Mutating a minibinder against a bacterial helix-turn-helix protein

The target is a bacterial helix-turn-helix domain-containing protein.

Target sequence: MEKLITRKEAAKILGISIATLDAARNNGLIAYVQYVQNGCVYFTAAGLQEYIAKCTHRAKPADKSATYRKPRSART

Starting binder sequence: GPKELPKEVREKLEKIFEKVVEKAKAAAAAKKGPNGAATKQDIQDDFAEAAMEELGDEYMEYADAFAAERVKKL

Predicted structure:
Amino acid sequence: MEKLITRKEAAKILGISIATLDAARNNGLIAYVQYVQNGCVYFTAAGLQEYIAKCTHRAKPADKSATYRKPRSART
Amino acid sequence: GPKELPKEVREKLEKIFEKVVEKAKAAAAAKKGPNGAATKQDIQDDFAEAAMEELGDEYMEYADAFAAERVKKL
Repeated sequence: MEKLITRKEAAKILGISIATLDAARNNGLIAYVQYVQNGCVYFTAAGLQEYIAKCTHRAKPADKSATYRKPRSART
Repeated sequence: GPKELPKEVREKLEKIFEKVVEKAKAAAAAKKGPNGAATKQDIQDDFAEAAMEELGDEYMEYADAFAAERVKKL
């Protein structure tokens, strides 16, 4: 069973405001647990780590060609 | 499973809820004006935090339902 993390503690762990956390949740960017409709929300360490990973930018190699990306075509 | 609350757990939830409400009333009195009152959501959030600290995570489904019903009476 994953340990529950309160909204306030999750914001503290992530280093963001509660308002920013609420926006991320409302936009479907971070997983949460809610037992009562329109009640308290909770997070898990795995959910927070996943969000951090989404927000982590990789250093790119020296970029000489990435000014435009063609749409990826799906072919059967 | 969480079908039934032990009497001791329910009694603890009652005491925690009373403390959270009393703390919210005291904080509102210290902040001048009618807009200093805690919201029902604030009370639920503070209750959830206190319940989790005292009882752990096991009862949070019941605790959240408990608080949602009790705040309707405030």

All structures and outcomes here are computed predictions, not experimental measurements.

Round 1 mutates the binder's aspartate 46 to tryptophan and aspartate 64 to arginine. Asp46, in helix 2, has no stable contact with the target, while Asp64, in helix 3, rests against the target's Tyr42 and hydrogen-bonds to it. Predicted affinity decreases sharply, and the starting design remains the parent sequence. The variant cannot be placed reliably on the target. Losing the tyrosine's hydrogen-bond acceptor is a plausible cause, though either mutation could contribute.

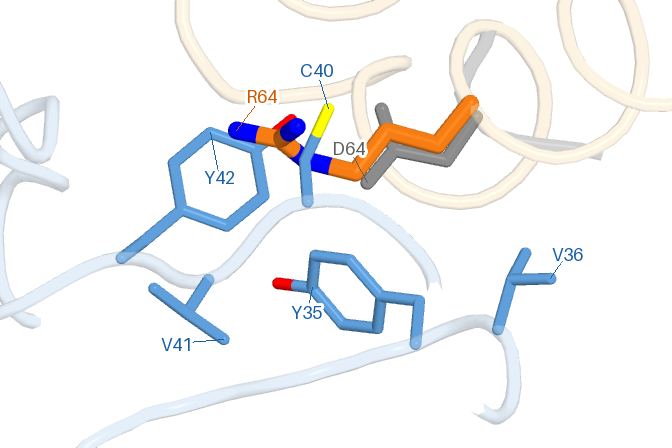
Aspartate 64 (gray) to arginine (orange), overlaid on the parent's pose, with target residues including Tyr35 and Tyr42 in blue. In every panel, a dashed line is a polar contact in that particular model; some don't hold up in repeat predictions, and the text doesn't count them.

Round 2 changes aspartate 64 to glycine and alanine 68 to methionine, replacing the partner of target Tyr42 and a helix 3 residue that grazes target Val36. The variant ranks far worse. No dependable binding mode emerges, perhaps because glycine offers no side chain to the tyrosine and tends to loosen helices.

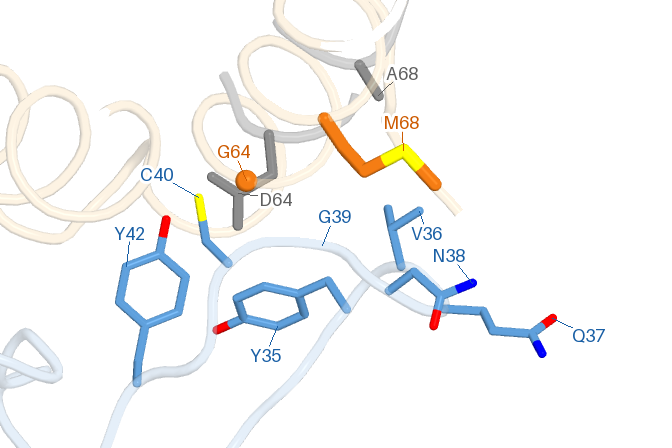
Aspartate 64 to glycine and alanine 68 to methionine, near target Val36, Asn38 and Tyr42.

In round 3, aspartate 46 goes to phenylalanine and aspartate 64 to lysine. Of the two, only Asp64 has a steady partner, target Tyr42. The predicted loss is large. The binder's position is again uncertain, and the chemistry echoes round 1: two acids give way to an aromatic ring and a cation that cannot accept a hydrogen bond.

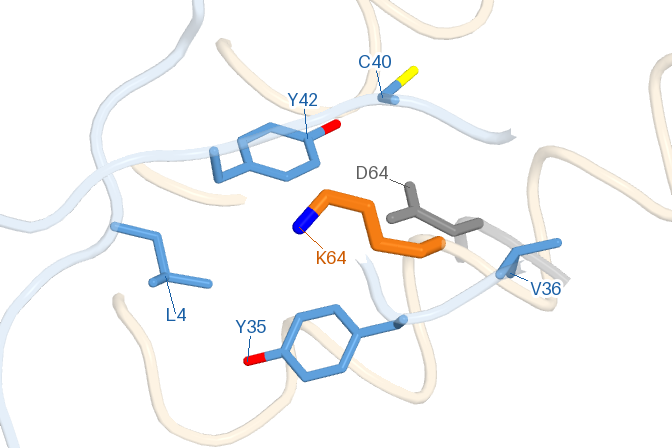
Aspartate 64 to lysine, with target Leu4, Tyr35 and Tyr42.

Round 4 mutates glutamate 61 to isoleucine and aspartate 64 to alanine. These helix 3 acids lie against the target's Tyr35 and Tyr42, respectively. Predicted binding is greatly reduced, and no convincing complex forms. Alanine is small and suits helices, so missing polar contacts seem a likelier explanation than crowding at position 64.

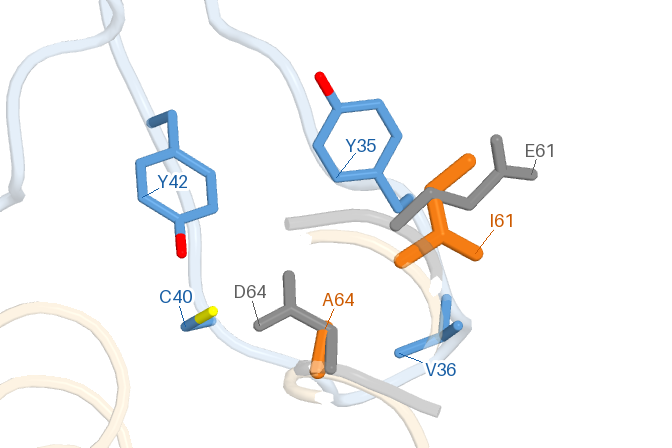
Glutamate 61 to isoleucine and aspartate 64 to alanine, beside target Tyr35 and Tyr42.

Round 5 changes aspartate 45 to valine and alanine 68 to leucine. Asp45, in helix 2, forms a salt bridge with target Arg7, and Ala68 brushes target Val36. The modelled interface deteriorates. Val45 only skims target Cys40, while Leu68 settles against target Asn38. The added packing probably fails to repay the loss of the charge pair.

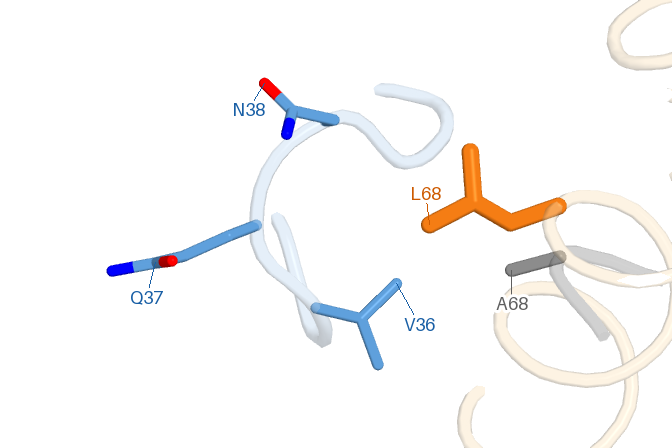
Alanine 68 to leucine, with target Val36, Gln37 and Asn38.

Round 6 takes aspartate 57 to glutamine and aspartate 64 to serine. Asp57, in helix 3, lies against target Lys3 and Leu4 and hydrogen-bonds to the Leu4 backbone; Asp64 bonds to target Tyr42. The pair ranks worse than the parent sequence.

Gln57 keeps the old contacts and adds a bond to the backbone of target Glu2. Ser64 still bonds to Tyr42 and also meets target Tyr35, while binder Gln41 and Gln44 gain bonds to the target backbone at Gly39 and Asn38. These contacts do not explain the loss.

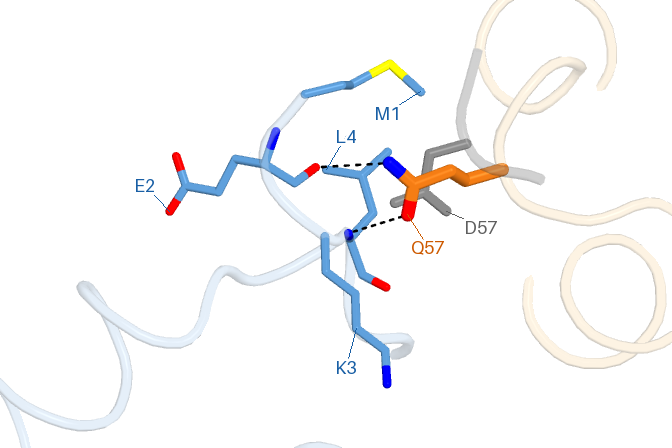
Aspartate 57 to glutamine, alongside target Met1 through Leu4.

Round 7 mutates glutamine 41 to tyrosine and aspartate 64 to methionine. Gln41, in helix 2, lightly touches the target loop from Asn38 to Cys40, and Asp64 engages target Tyr42. Predicted affinity decreases steeply, leaving no trustworthy placement. Methionine's inability to replace a strong hydrogen bond may matter, as may the bulk of the new ring.

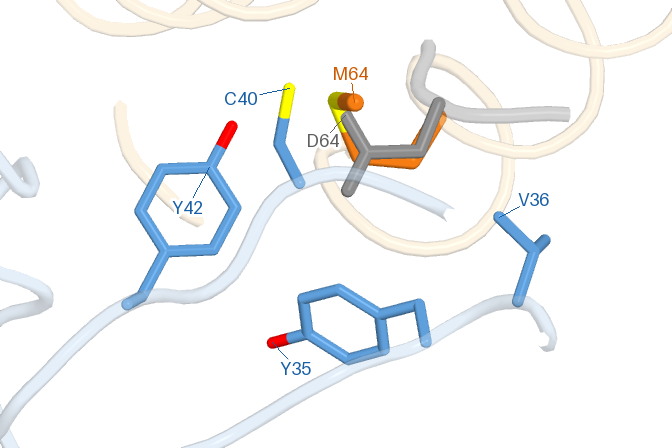
Aspartate 64 to methionine, near target Tyr35, Cys40 and Tyr42.

Round 8 converts both aspartate 57 and aspartate 64 to serine, altering the hydrogen-bond partners of the target's Leu4 backbone and Tyr42. The result is a large predicted loss. Ser64 behaves as in round 6, but Ser57 hardly reaches target Lys3 and Leu4. New contacts from binder Glu49 to target Thr6 and Lys8 do not compensate. This variant differs from the round 6 variant only at position 57, which suggests that serine is too short to bond to the backbone as glutamine does.

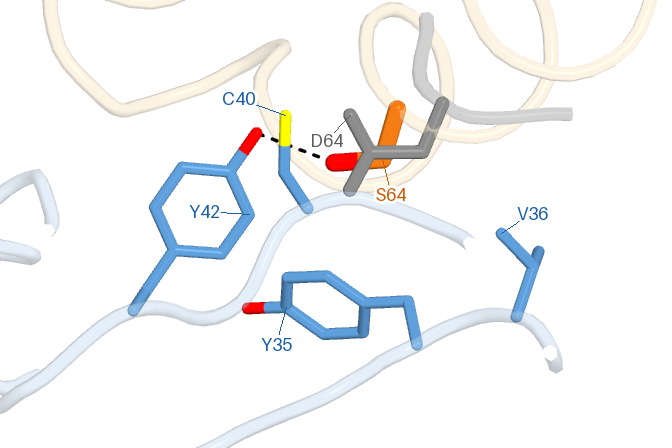
Aspartate 64 to serine, with target Tyr35, Val36 and Tyr42.

In round 9, aspartate 57 changes to isoleucine and glutamate 61 to leucine. The former contacts target Lys3 and Leu4, the latter target Tyr35. The modelled interface deteriorates badly. Ile57 touches Leu4 without the backbone bond, and Leu61 stays on Tyr35. Binder Gln41 gains a bond to target Arg7, but binder Met52 and Met60 lose target Thr6 and Tyr42, respectively. A hydrocarbon at 57 cannot satisfy polar backbone groups, which may let the binder shift.

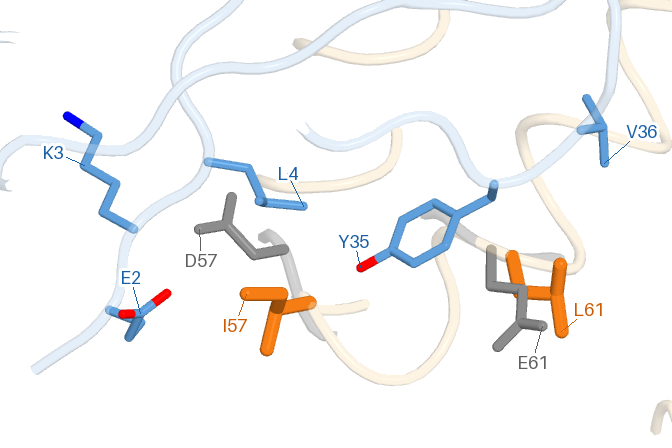
Aspartate 57 to isoleucine and glutamate 61 to leucine, with target Lys3, Leu4 and Tyr35.

Round 10 mutates alanine 48 to leucine and alanine 68 to phenylalanine. Ala48, in helix 2, sits against target Cys40, and Ala68 just reaches target Val36. This design ranks far worse, so the parent sequence is still the starting one. Its binding geometry is unresolved. An alanine already in contact leaves little spare room, so Leu48 may push the surfaces apart, although Phe68 could also be responsible.

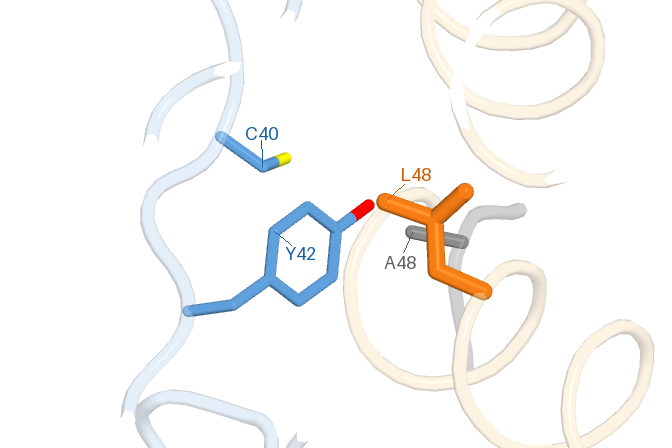
Alanine 48 to leucine, beside target Cys40 and Tyr42.

Round 11 changes glutamine 44 to lysine and aspartate 57 to glutamine. Gln44, in helix 2, grazes target Cys40, while Asp57 contacts target Lys3 and bonds to the Leu4 backbone. Predicted affinity increases, and this variant becomes the parent sequence.

Lys44 hydrogen-bonds to the backbone of target Asn38, and Gln57 to the backbones of both target Glu2 and Leu4. Loops often leave backbone groups available, and glutamine's amide can both donate and accept hydrogen bonds, which probably suits this stretch. Neither mutation is tested alone, so the gain belongs to the pair.

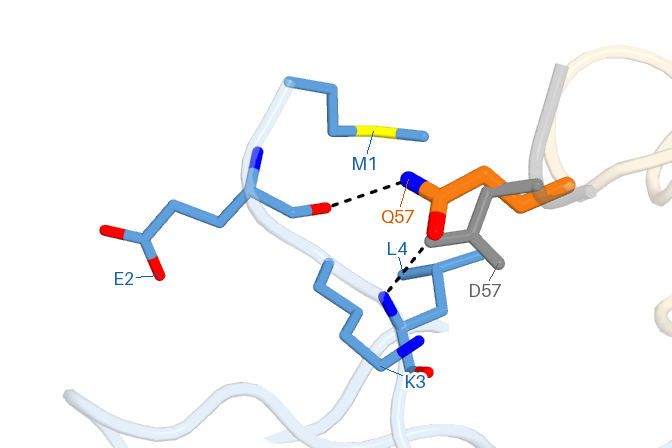
Aspartate 57 to glutamine, with target Glu2, Lys3 and Leu4.

Round 12 returns lysine 44 to glutamine and mutates alanine 48 to serine. In the new parent, Lys44 bonds to target Asn38, and Ala48 nestles against target Cys40 and Tyr42. Predicted binding is reduced. Gln44 only brushes target Asn38 and Gly39, Ser48 keeps just Cys40, and binder Asp64 loses a contact with target Val36. Either the missing backbone bond or a hydroxyl in a snug, largely nonpolar spot could account for this.

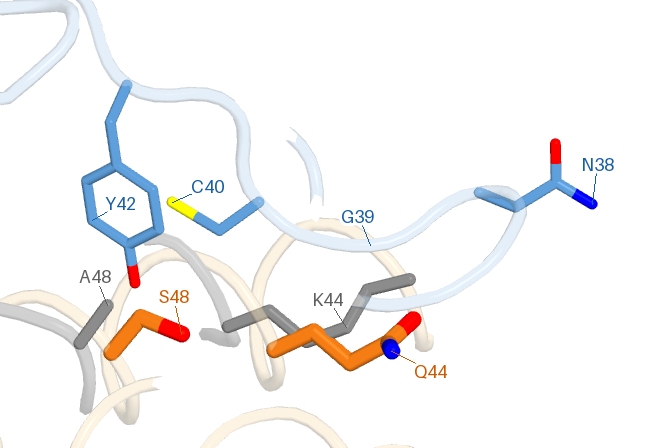
Lysine 44 to glutamine and alanine 48 to serine, near target Asn38, Cys40 and Tyr42.

Round 13 takes glutamine 57 to valine and alanine 65 to glutamate. Gln57 bonds to target Glu2 and Leu4, and Ala65, in helix 3, skims target Val36. A large predicted loss follows. Val57 lies against target Met1 and Leu4, Glu65 against Val36, and binder Glu58 against Met1, while binder Met60 leaves target Tyr35. As with isoleucine at 57, packing appears to be a poor substitute for the backbone bonds.

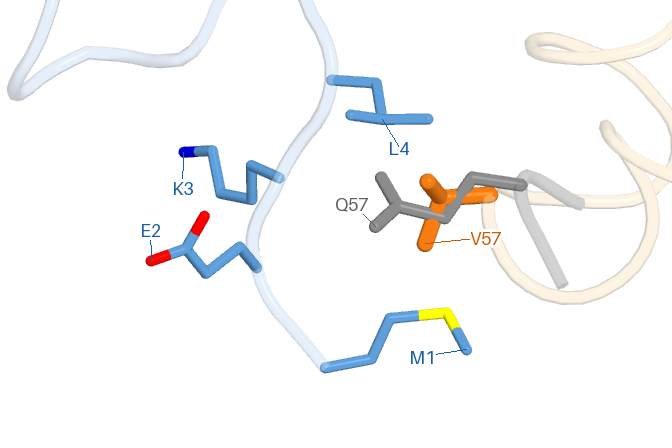
Glutamine 57 to valine, alongside target Met1 through Leu4.

Round 14 mutates glutamine 57 to arginine and glutamate 61 to aspartate. The old residues contact the target from Glu2 to Leu4 and at Tyr35, respectively. The modelled interface deteriorates severely. Arg57 stretches along target Met1 through Leu4 but bonds only to the Met1 backbone, and Asp61 still touches Tyr35. The particular backbone bonds may matter more than the extent of contact, though the shorter acid at 61 could share the blame.

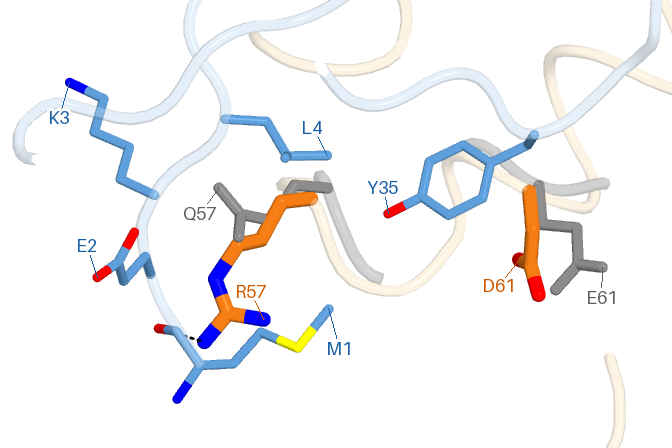
Glutamine 57 to arginine and glutamate 61 to aspartate, with target Met1 through Leu4 and Tyr35.

In round 15, alanine 67 goes to methionine and alanine 68 to valine. Neither helix 3 alanine contacts the target consistently in the current parent. The modelled interface improves, and both mutations join the parent sequence.

Met67 lightly touches target Gly39 and Cys40, and Val68 grazes the target loop from Val36 to Gly39. Binder Gln41, Asp45 and Glu49 gain packing against target Arg7, Lys8 and Thr6, respectively, while binder Asp64 loses Val36. Because the direct contacts are so light, the pair may act by adjusting how helix 2 sits on the target.

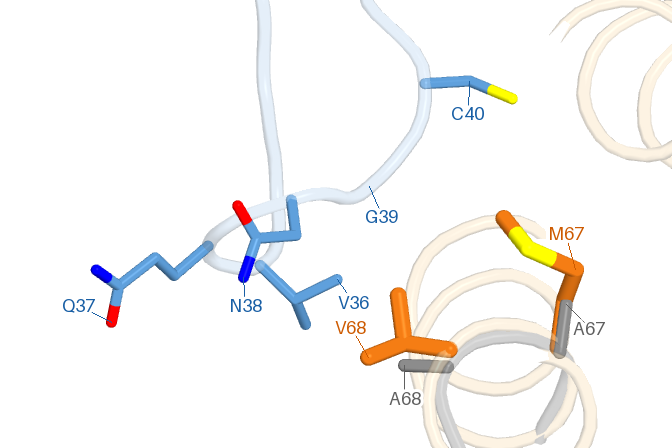
Alanine 67 to methionine and alanine 68 to valine, beside target Val36 through Cys40.

Round 16 changes glutamate 61 to histidine and phenylalanine 66 to leucine. Glu61 leans on target Tyr35, while Phe66, also in helix 3, has no lasting target contact. Predicted binding is essentially unchanged, and the parent sequence is kept. His61 maintains the Tyr35 contact and Leu66 stays out of the interface, suggesting that position 61 does not require a negative charge.

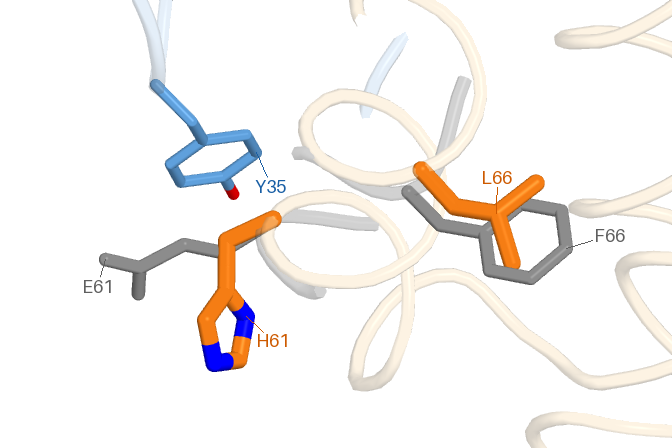
Glutamate 61 to histidine and phenylalanine 66 to leucine, with target Tyr35.

Round 17 converts both glutamate 61 and aspartate 64 to leucine, at the contacts with target Tyr35 and Tyr42. Predicted affinity decreases greatly, and no reliable arrangement of the complex is found. Leucine at 61 still allows a defined complex in round 9, so suspicion falls mainly on Leu64, which cannot hydrogen-bond to the tyrosine hydroxyl.

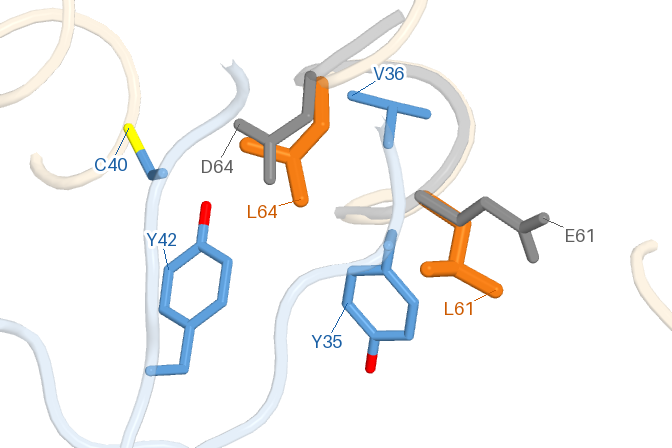
Glutamate 61 and aspartate 64 to leucine, overlaid on the parent's pose near target Tyr35 and Tyr42.

Round 18 mutates lysine 32 to glycine and glutamate 61 to histidine. Lys32 lies in a binder loop with no regular target partner, and Glu61 touches target Tyr35. The variant ranks about the same and is not adopted. Gly32 makes no steady contact either, and His61 again rests on Tyr35, so the interface probably changes little.

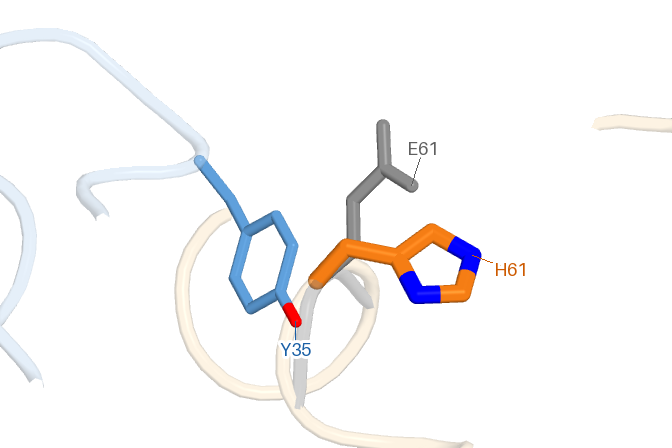
Glutamate 61 to histidine, beside target Tyr35.

The best design overall comes from round 15. It carries glutamine 44 to lysine, aspartate 57 to glutamine, alanine 67 to methionine and alanine 68 to valine. It ranks far better than the start, and its interface is predicted with confidence.

Final binder sequence: GPKELPKEVREKLEKIFEKVVEKAKAAAAAKKGPNGAATKQDIKDDFAEAAMEELGQEYMEYADAFMVERVKKL

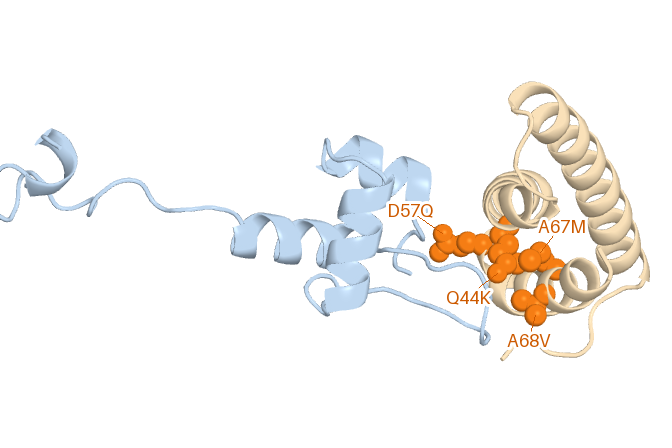
The final complex, with the target pale blue, the binder pale orange and side chains that differ from the start as orange spheres.

Against this target, the predictions favor well-placed polar side chains on binder helices 2 and 3. At position 64 they favor aspartate, bonded to target Tyr42. Serine preserves that bond, though both variants carrying it rank worse, and every other replacement tried, always alongside a second mutation, leaves the complex undefined. At 57 they favor glutamine, reaching the backbone of target Glu2 and Leu4, over serine, valine, isoleucine or arginine. On helix 2, the preferred design has Lys44 bonded to the backbone of target Asn38, with Asp45 and Asp46 forming salt bridges to target Arg7 and Lys8.

For packing, the predictions favor a small alanine at 48 against target Cys40 and Tyr42. Binder Met52 and Met60 also cover Tyr42, although neither is varied. Position 61 accepts glutamate or histidine against target Tyr35, and Met67 with Val68 is favored as a pair at the edge of the interface. The changes to avoid, judging by these paired mutations, are enlarging position 48, reversing the charge at 64, and trading the polar interactions at 45, 57 or 64 for hydrophobic contact.